# Side-chain replacements in an antibody Fv directed at ribosomal protein L7Ae

The starting design was an antibody Fv modelled against a largely helical surface of ribosomal protein L7Ae from Bacillaceae. Residues are numbered sequentially along each chain, not by an antibody convention.

Target sequence: MGKYLNLIGLAYRARKVSLGEDSILQDIRSRKATLVLIANDASGNTRKRLTDKCNSYDIPYRIVGSRQELSHALGKEDRVAVSVKDEGFAKKLMQLIND

Starting design: VH: QVQLPESGPRLVKPSETLSLTCSVSGESISIENYIWTWIRQHPGKGLEWIGNIDSSGSTNYSPSLKTRLTISIDTSKNQFYLRLNSATAADTAVYYCARGWNLSDKGIGGLQTIYVWGQGTTVTVSS VL: DIVMTQSPLSLPVTPGEPASISCRSSQSLDNGLGIDMLDWYLQKPGQSPQLLIYLNDIRASGVPDRFSGSGSGTYFTLKISRVEAEDVGVYYCMQGLQSPFTFGQGTKVEIK

Predicted starting complex, target first:
């Protein structure tokens, strides 16, 4: 498992991650989201809704990993995206993803 | 927003029980993945982890103290407690309660970070 | 028990200059998946400790970017790129890998 996937799991357990499209959109609109990660196999509709909302509120996002990888890192099923609500986790995640 | 004031007697006689309360405000103590922790600091010394408890009541204690130590939680009062039996002068310290993240899926003894600290309360064990 | 050893124990500094504190653990702090369970705290005079850096190199919320953490395995460093007067206090590393969770001895940073 890549380091960024392990870090997502730790951030989730630290309660710095929201799951589910409605919660993620709420985090974006309230500007609580500091980074949104979207699986590279998300549906076109899901990707468009999330990226459009991120762009409207100037929230950074990355399209990385698969639904299976994100779900496994979180210990969950059927997860296509996550909202990260902590600047420290978000910055480190972006570093790990860009490497 | 989360605050963790400690309270209890500041003077404890030798052989008596040291008892402290941490009153959690700003957030519910029953939220999962948080660990409620006691740490102490002897005069002029560093920090010593004492033990912790989760919202289910599972505890983990420092081996050096565990024969005298009880940590308990009352989710209805949003409080957790420290009892240290048979106090001696060596137990004189500043006592902190703290909130940590449980970063492990394997229970209270694994991966943790302490994130929020109380103000600390000084307890003196003396005649 | 994992023993945490800090160096130096006393660090006089001049404002505006860099400072560096090391922390060594008696065994690896890697969580098995490439994340080191090493946290840094600052206890300012008369205050309780506050989290500065967690998981080796993640700054806690509100911590200025002049603070950074680095290292891996058994050897870790906290750096302050330009020390300010409010940075005085005692710095502690802590391992969060396994119980009993243990702290270094502390490094007292003071203006000389």
């Amino acid at each position: 498992m890549g380091k960024y996937l392990n870090l997502i799991g730790l951030a989730y357990r630290a309660r710095k991650v929201s799951l589910g499209e409605d919660s993620i959109l709420q985090d974006i609109r309230s500007r609580k989201a500091t980074l949104v990660l979207i699986a590279n196999d998300a549906s076109g509709n899901t990707r468009k809704r999330l990226t459009d909302k991120c762009n409207s509120y100037d929230i950074p996002y990355r399209i990385v990993g698969s639904r299976q990888e994100l779900s496994h890192a979180l210990g969950k099923e059927d997860r296509v995206a996550v909202s990260v609500k902590d600047e420290g986790f978000a910055k480190k995640l972006m570093q790990l993803i860009n490497d | 927003q989360v605050q963790l004031p400690e309270s209890g007697p500041r003077l404890v006689k030798p052989s008596e029980t040291l008892s402290l309360t941490c009153s959690v405000s700003g957030e519910s103590i029953s939220i999962e993945n948080y660990i409620w922790t006691w740490i102490r600091q002897h005069p002029g010394k560093g920090l010593e982890w004492i033990g912790n408890i989760d919202s289910s009541g599972s505890t983990n204690y420092s081996p050096s103290l565990k024969t005298r130590l009880t940590i308990s939680i009352d989710t209805s009062k949003n409080q957790f407690y420290l009892r240290l039996n048979s106090a001696t002068a060596a137990d004189t310290a500043v006592y902190y309660c703290a909130r940590g993240w449980n970063l492990s899926d394997k229970g209270i003894g694994g991966l943790q970070t302490i994130y929020v600290w109380g103000q600390g309360t000084t307890v003196t064990v003396s005649s | 028990d994992i023993v945490m050893t800090q160096s130096p124990l006393s660090l006089p500094v001049t404002p505006g200059e860099p400072a560096s504190i090391s922390c060594r653990s008696s065994q690896s702090l890697d969580n098995g998946l490439g994340i080191d369970m090493l946290d840094w705290y600052l206890q300012k005079p008369g205050q309780s400790p506050q989290l500065l850096i967690y998981l080796n190199d993640i700054r806690a919320s509100g911590v200025p970017d002049r603070f950074s953490g680095s290292g891996s395995g058994t050897y870790f460093t906290l750096k302050i790129s330009r020390v300010e007067a409010e940075d005085v206090g005692v710095y502690y590393c802590m391992q969060g890998l396994q119980s009993p969770f243990t702290f270094g001895q502390g490094t007292k940073v003071e203006i000389k």

Heavy-chain I31 and Y34 in CDR-H1 lay against target R15. In CDR-H3, W101 met target A14 and K16, while L103 covered target L10, R13 and A14. Light-chain CDR-L1 reached target N6 and L10, and light-chain Y54, L55 and I58 gathered around target F89. Nearby, light-chain D57 formed a salt bridge with target K92, and light-chain R59 sat close to the like-charged target K91.

Structures and outcomes alike came from a predictive model, and none was measured in an assay. Each variant was built on, and compared with, the incumbent, the best design so far.

## 1. Heavy-chain L103R, light-chain N31G

Heavy-chain L103 contacted target L10, R13 and A14, with a backbone hydrogen bond to R13; light-chain N31 grazed target N6 and L10. The variant was a far poorer predicted binder and could not be placed reliably. Arginine may have suited the partly nonpolar patch badly, or glycine may have loosened CDR-L1.

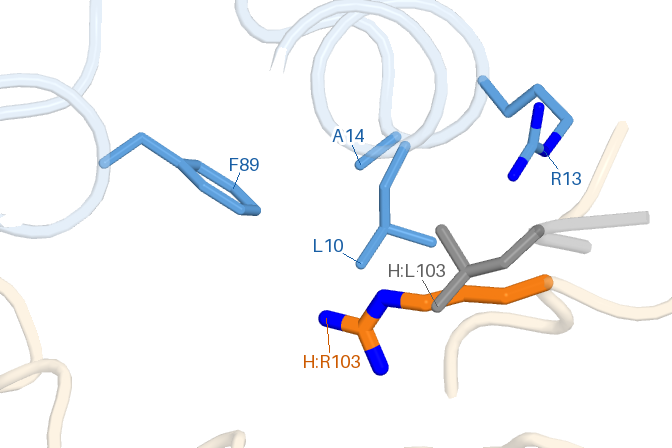
Heavy-chain L103R with target L10, R13, A14 and F89 (old side chain gray, new orange, target residues blue). The close-ups each come from a single predicted structure, whose polar contacts are dashed; the description keeps to bonds found in a majority of the models.

## 2. Heavy-chain I31S and N33E

Heavy-chain I31 rested on target R15, and heavy-chain N33 brushed target R13 and R15. Predicted binding was reduced. The glutamate formed a salt bridge with R15, but the serine made no lasting contact, and CDR-H3 lost some packing on target A14 and K16. The charge pair apparently did not repay the lost packing.

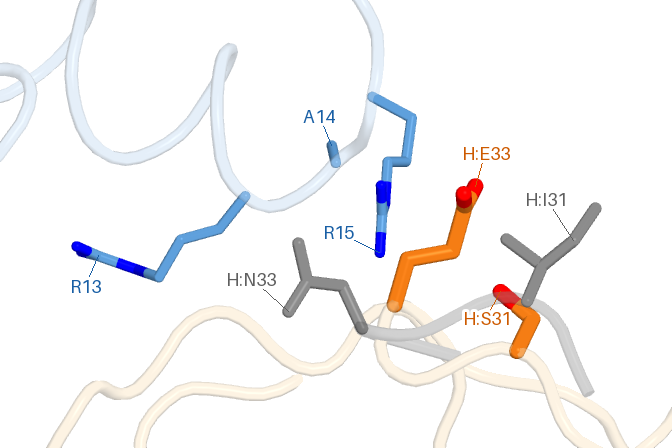
Heavy-chain N33E and I31S with target R13, A14 and R15.

## 3. Heavy-chain E32Y and L103V

Heavy-chain E32 had no stable target contact, whereas heavy-chain L103 sat on target L10, R13 and A14. A large predicted loss followed, with no dependable binding geometry. Shorter, β-branched valine may have failed to fill the leucine's place, although the tyrosine could have contributed.

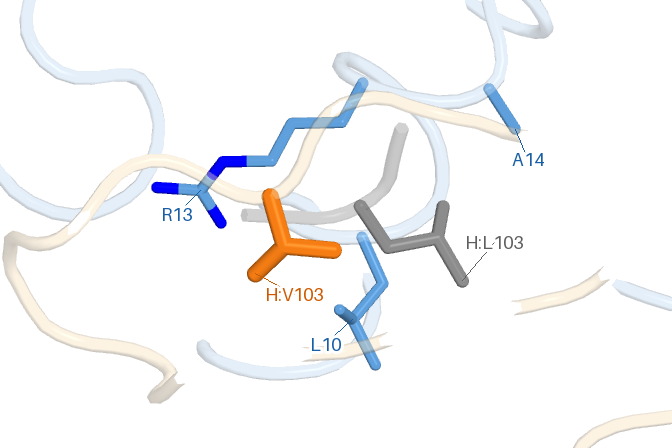
Heavy-chain L103V with target L10, R13 and A14.

## 4. Heavy-chain L111Y, light-chain I58D

Heavy-chain L111 skimmed target L10, and light-chain I58 lay across target G88, F89 and K92. Predicted affinity decreased sharply, and the Fv's position became uncertain. Burying a carboxylate beside a phenyl ring was probably costly, though the bulkier tyrosine may also have interfered.

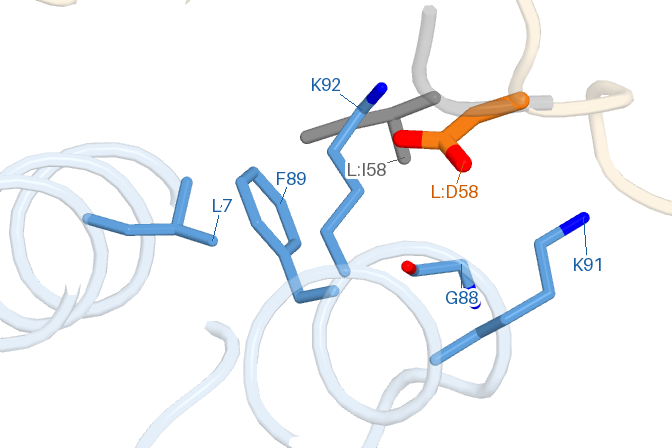
Light-chain I58D with target L7, G88, F89, K91 and K92.

## 5. Heavy-chain S30T and S58R

Neither serine touched the target consistently. The variant was a better predicted binder and became the incumbent. The new side chains also stayed off the target, but heavy-chain N33 now packed against target R13. An indirect adjustment of CDR-H1 was plausible, with neither replacement separable as its cause.

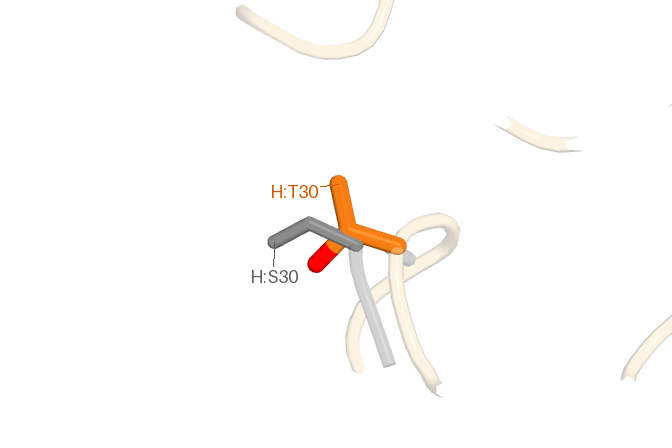
Heavy-chain S30T, with no target residue near enough to draw.

## 6. Light-chain G34Y and I58H

Light-chain G34 only just reached target K3, while light-chain I58 covered target G88, F89 and K92. Predicted binding was essentially unchanged, and the incumbent stayed. In a shifted pose, the tyrosine met target K92, Q95 and L96, with a backbone hydrogen bond to K92, and the histidine hydrogen-bonded to target D86. Losses at target N6, L10 and R15 seemed to offset these and other new contacts.

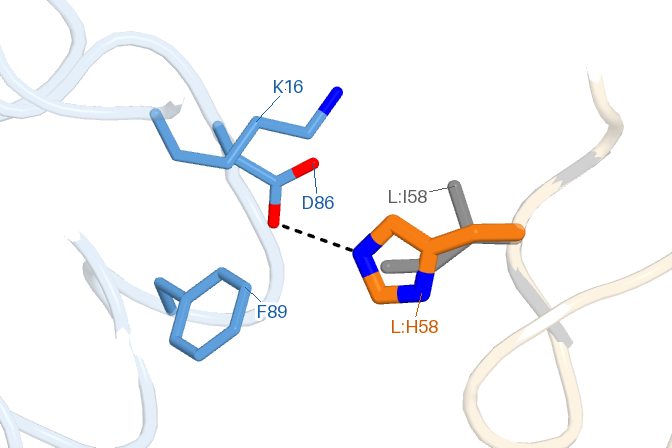
Light-chain I58H with target K16, D86 and F89, the old binder overlaid on the new pose.

## 7. Light-chain L33K and M37F

Light-chain L33 leaned on target N6, and light-chain M37 made no persistent contact. Predicted affinity increased, and both replacements were carried forward. The lysine kept the N6 contact, while the phenylalanine reached target L10. A rigid ring against leucine offered a plausible hydrophobic benefit, though it was not tested alone.

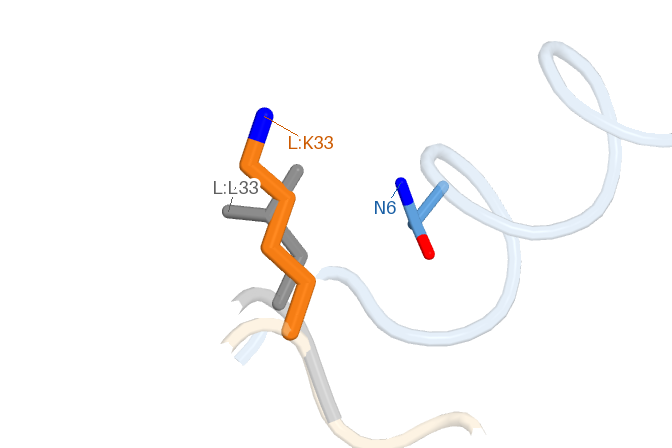
Light-chain L33K with target N6.

## 8. Heavy-chain I31V and W101L, light-chain K33Q

Heavy-chain I31 contacted target R15, heavy-chain W101 target A14 and K16, and light-chain K33 target N6. The variant was a comparable predicted binder and was not retained. The new side chains preserved these contacts except that with K16, suggesting some latitude at these positions. Light-chain L55 also lost a backbone hydrogen bond to target K92.

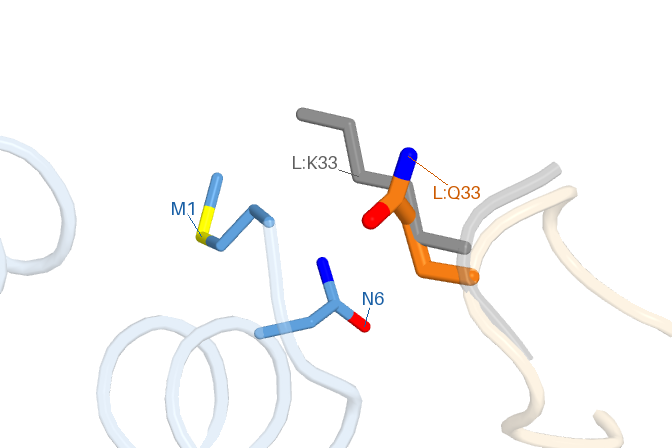
Light-chain K33Q with target M1 and N6.

## 9. Heavy-chain I31V, light-chain L55A

Heavy-chain I31 touched target R15; light-chain L55 pressed against target F89 and made a backbone hydrogen bond to target K92. Predicted binding was much weaker. The valine still met R15, but the alanine lost steady contact with the target. Since I31V had been tolerated in variant 8, lost hydrophobic cover on F89 was the likelier cause.

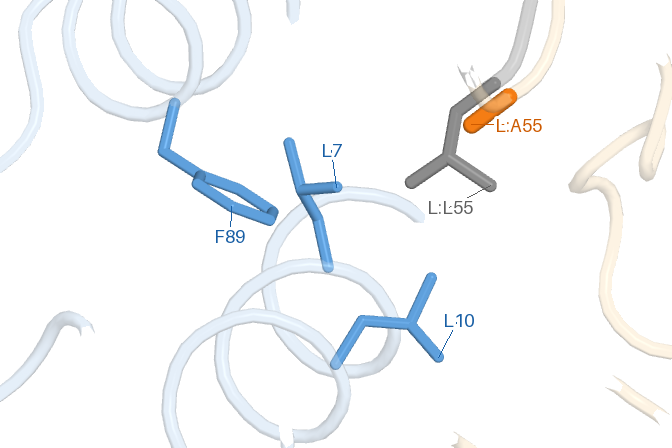
Light-chain L55A with target L7, L10 and F89.

## 10. Heavy-chain S104I, light-chain N31H and K33W

Heavy-chain S104 grazed target R13, while light-chain N31 hydrogen-bonded to target N6 and light-chain K33 lay against it. The result was a large predicted loss. The tryptophan covered target N6 and L10, but the histidine lost the bond and the isoleucine made only glancing contact. Heavy-chain N33 and L103 also lost their hydrogen bonds to R13, so added bulk may have disturbed the polar fit.

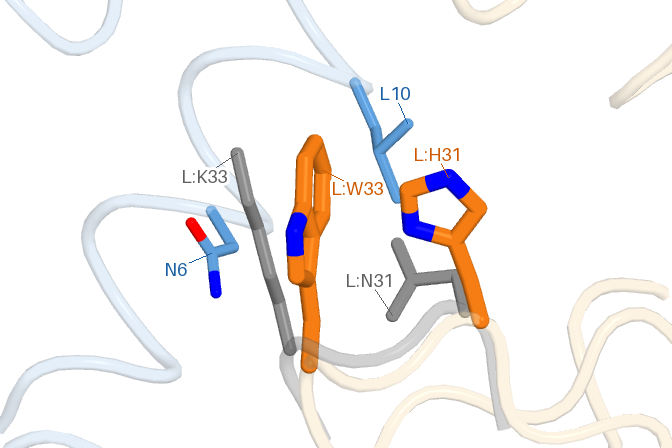
Light-chain K33W and N31H with target N6 and L10.

## 11. Heavy-chain K106D, light-chain N31D and A60F

Of the original residues, only light-chain N31 engaged the target, through its hydrogen bond to N6. Predicted binding was improved, and all three replacements entered the incumbent. Light-chain D31 kept that bond, the other two stayed clear, and heavy-chain W101 gained a hydrogen bond to the target A14 backbone. Added negative charge may have suited this lysine- and arginine-rich surface.

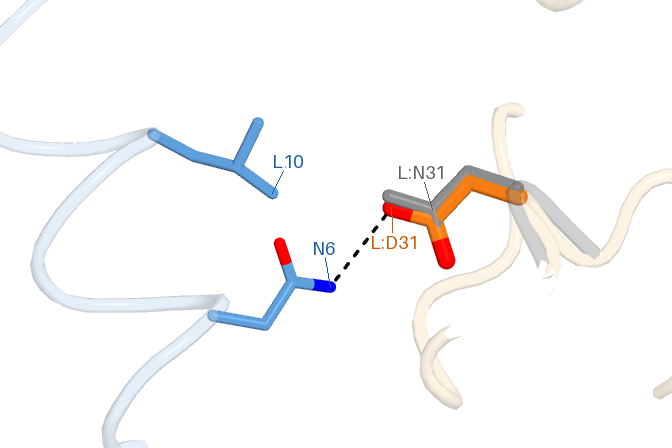
Light-chain N31D with target N6 and L10.

## 12. Heavy-chain I35L, S56R and N60A

None of the replaced residues held a steady target contact. Predicted affinity decreased. Their successors made none either, but heavy-chain N33 lost its hydrogen bond to the target R13 backbone, perhaps because the support beneath CDR-H1 had changed.

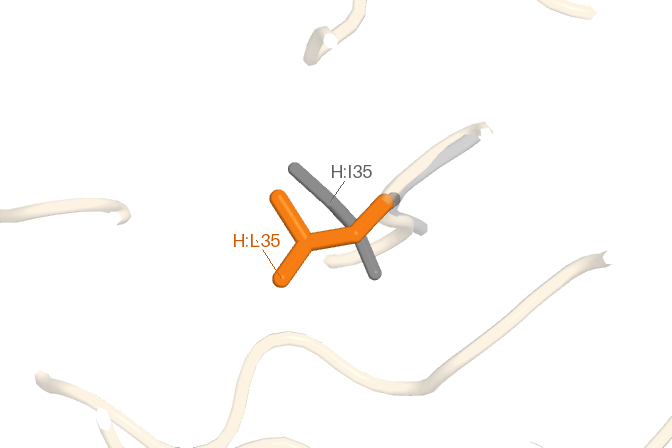
Heavy-chain I35L, with no target residue near enough to draw.

## 13. Heavy-chain E32R and D105E, light-chain G34L

Heavy-chain E32 brushed target R15, heavy-chain D105 rested on target R13, and light-chain G34 skimmed target K3 and N6. This variant was a poorer predicted binder. The glutamate retained R13 and the leucine met K3. The arginine hydrogen-bonded to target Y12 but lay near R15, where repulsion may have outweighed the new contacts.

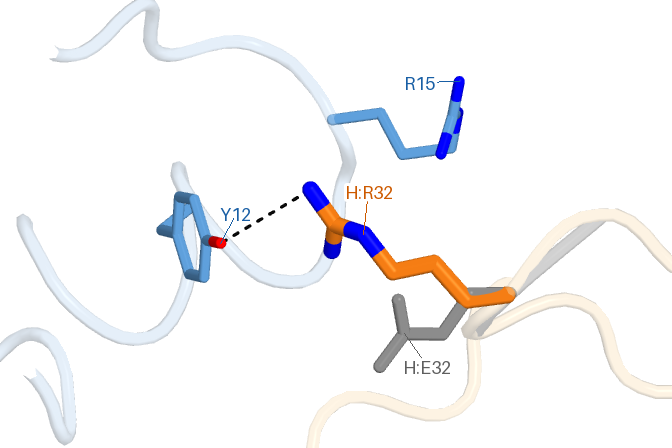
Heavy-chain E32R with target Y12 and R15.

## 14. Heavy-chain N102V, light-chain D31S and I35L

Heavy-chain N102 lightly touched target R13, light-chain D31 hydrogen-bonded to target N6, and light-chain I35 covered target L7 and L10. Predicted binding was greatly reduced. The valine and leucine kept their predecessors' contacts, but the serine released N6, and CDR-H3 lost hydrogen bonds to target R13 and A14. These losses apparently outweighed a new salt bridge between heavy-chain D105 and target R13.

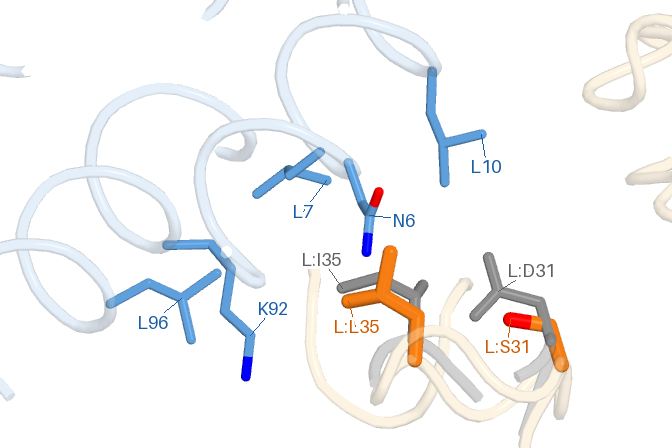
Light-chain I35L and D31S with target N6, L7, L10, K92 and L96.

## 15. Heavy-chain I31T, D54N and D105G

Heavy-chain I31 and D105 lay against target R15 and R13, respectively; heavy-chain D54 had no lasting contact. A predicted loss resulted. The threonine and glycine only grazed those arginines, and the asparagine stayed clear. Thinner packing and the removal of negative charge could both have contributed.

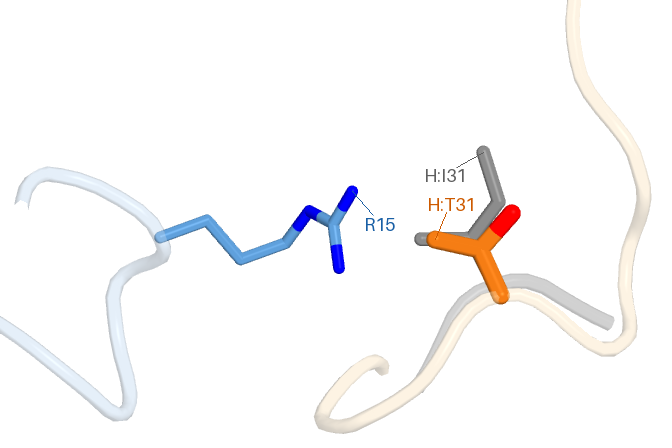
Heavy-chain I31T with target R15.

## 16. Heavy-chain N60A and D105G

Heavy-chain N60 lay off the interface, while heavy-chain D105 contacted target R13. Predicted binding was weaker. The alanine made no contact, and the glycine scarcely reached R13. This suggested a role for the aspartate, although N60A had also appeared in the poorer variant 12.

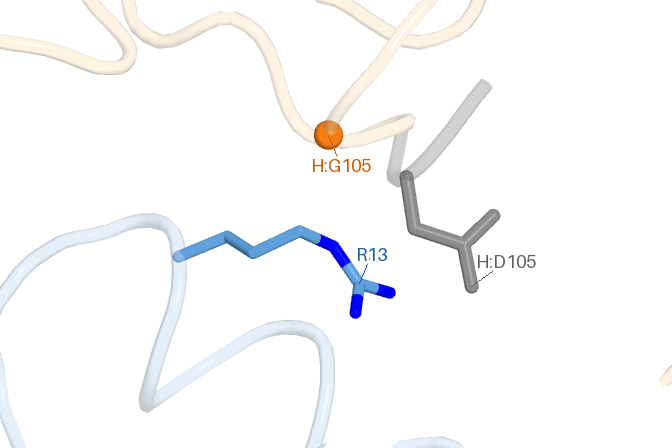
Heavy-chain D105G with target R13.

## 17. Heavy-chain R58S, light-chain K33L

Both replacements restored starting residues. Heavy-chain R58 had no stable contact, and light-chain K33 met target N6 through packing and a backbone hydrogen bond. Predicted affinity decreased. The leucine kept both interactions and the serine made none, so the contacts did not explain the result.

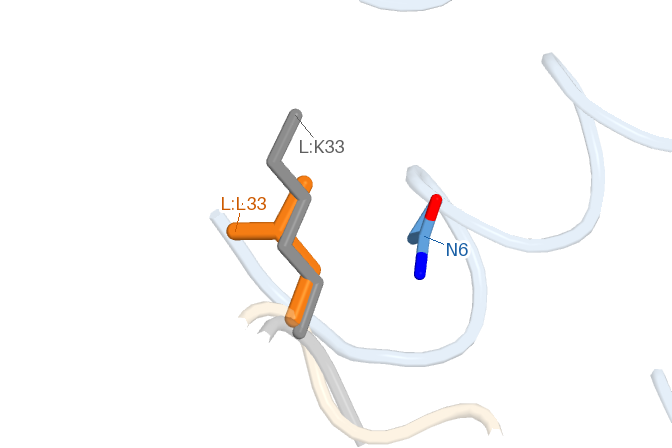
Light-chain K33L with target N6.

## The final design and what the predictions favored

Variant 11 was the best overall and a far better predicted binder than the starting design. It carried heavy-chain S30T, S58R and K106D, and light-chain N31D, L33K, M37F and A60F.

Final design: VH: QVQLPESGPRLVKPSETLSLTCSVSGESITIENYIWTWIRQHPGKGLEWIGNIDSSGRTNYSPSLKTRLTISIDTSKNQFYLRLNSATAADTAVYYCARGWNLSDDGIGGLQTIYVWGQGTTVTVSS VL: DIVMTQSPLSLPVTPGEPASISCRSSQSLDDGKGIDFLDWYLQKPGQSPQLLIYLNDIRFSGVPDRFSGSGSGTYFTLKISRVEAEDVGVYYCMQGLQSPFTFGQGTKVEIK

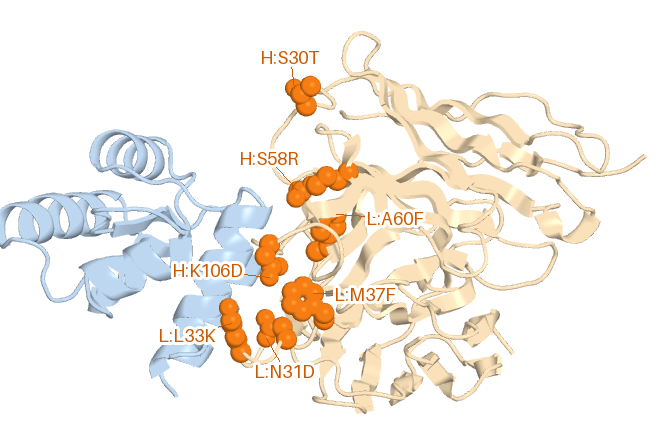
The final complex, with the target pale blue, the binder pale orange and side chains differing from the start as orange spheres.

Because replacements always came in groups, preferences at single positions remained inferences. The predictions favored substantial nonpolar side chains over target L7, L10, A14 and F89: leucine at heavy-chain 103, and light-chain I35, F37, Y54, L55 and I58. Heavy-chain 31, against target R15, appeared to accept isoleucine or valine, and heavy-chain 101 tryptophan or leucine.

Around this core, they favored aspartate or asparagine at light-chain 31 to hydrogen-bond with target N6, and heavy-chain N33 and L103 positioned to bond with target R13. Acidic residues accompanied the target's basic ones, with heavy-chain D105 at R13 and light-chain D57 at K92.

The predictions disfavored variants that shortened or charged the hydrophobic core at heavy-chain 103 or light-chain 55 and 58, made heavy-chain 31 small and polar, placed arginine beside target R15, or removed the heavy-chain D105 side chain. A new salt bridge did not rescue predicted binding when established packing or hydrogen bonds were lost.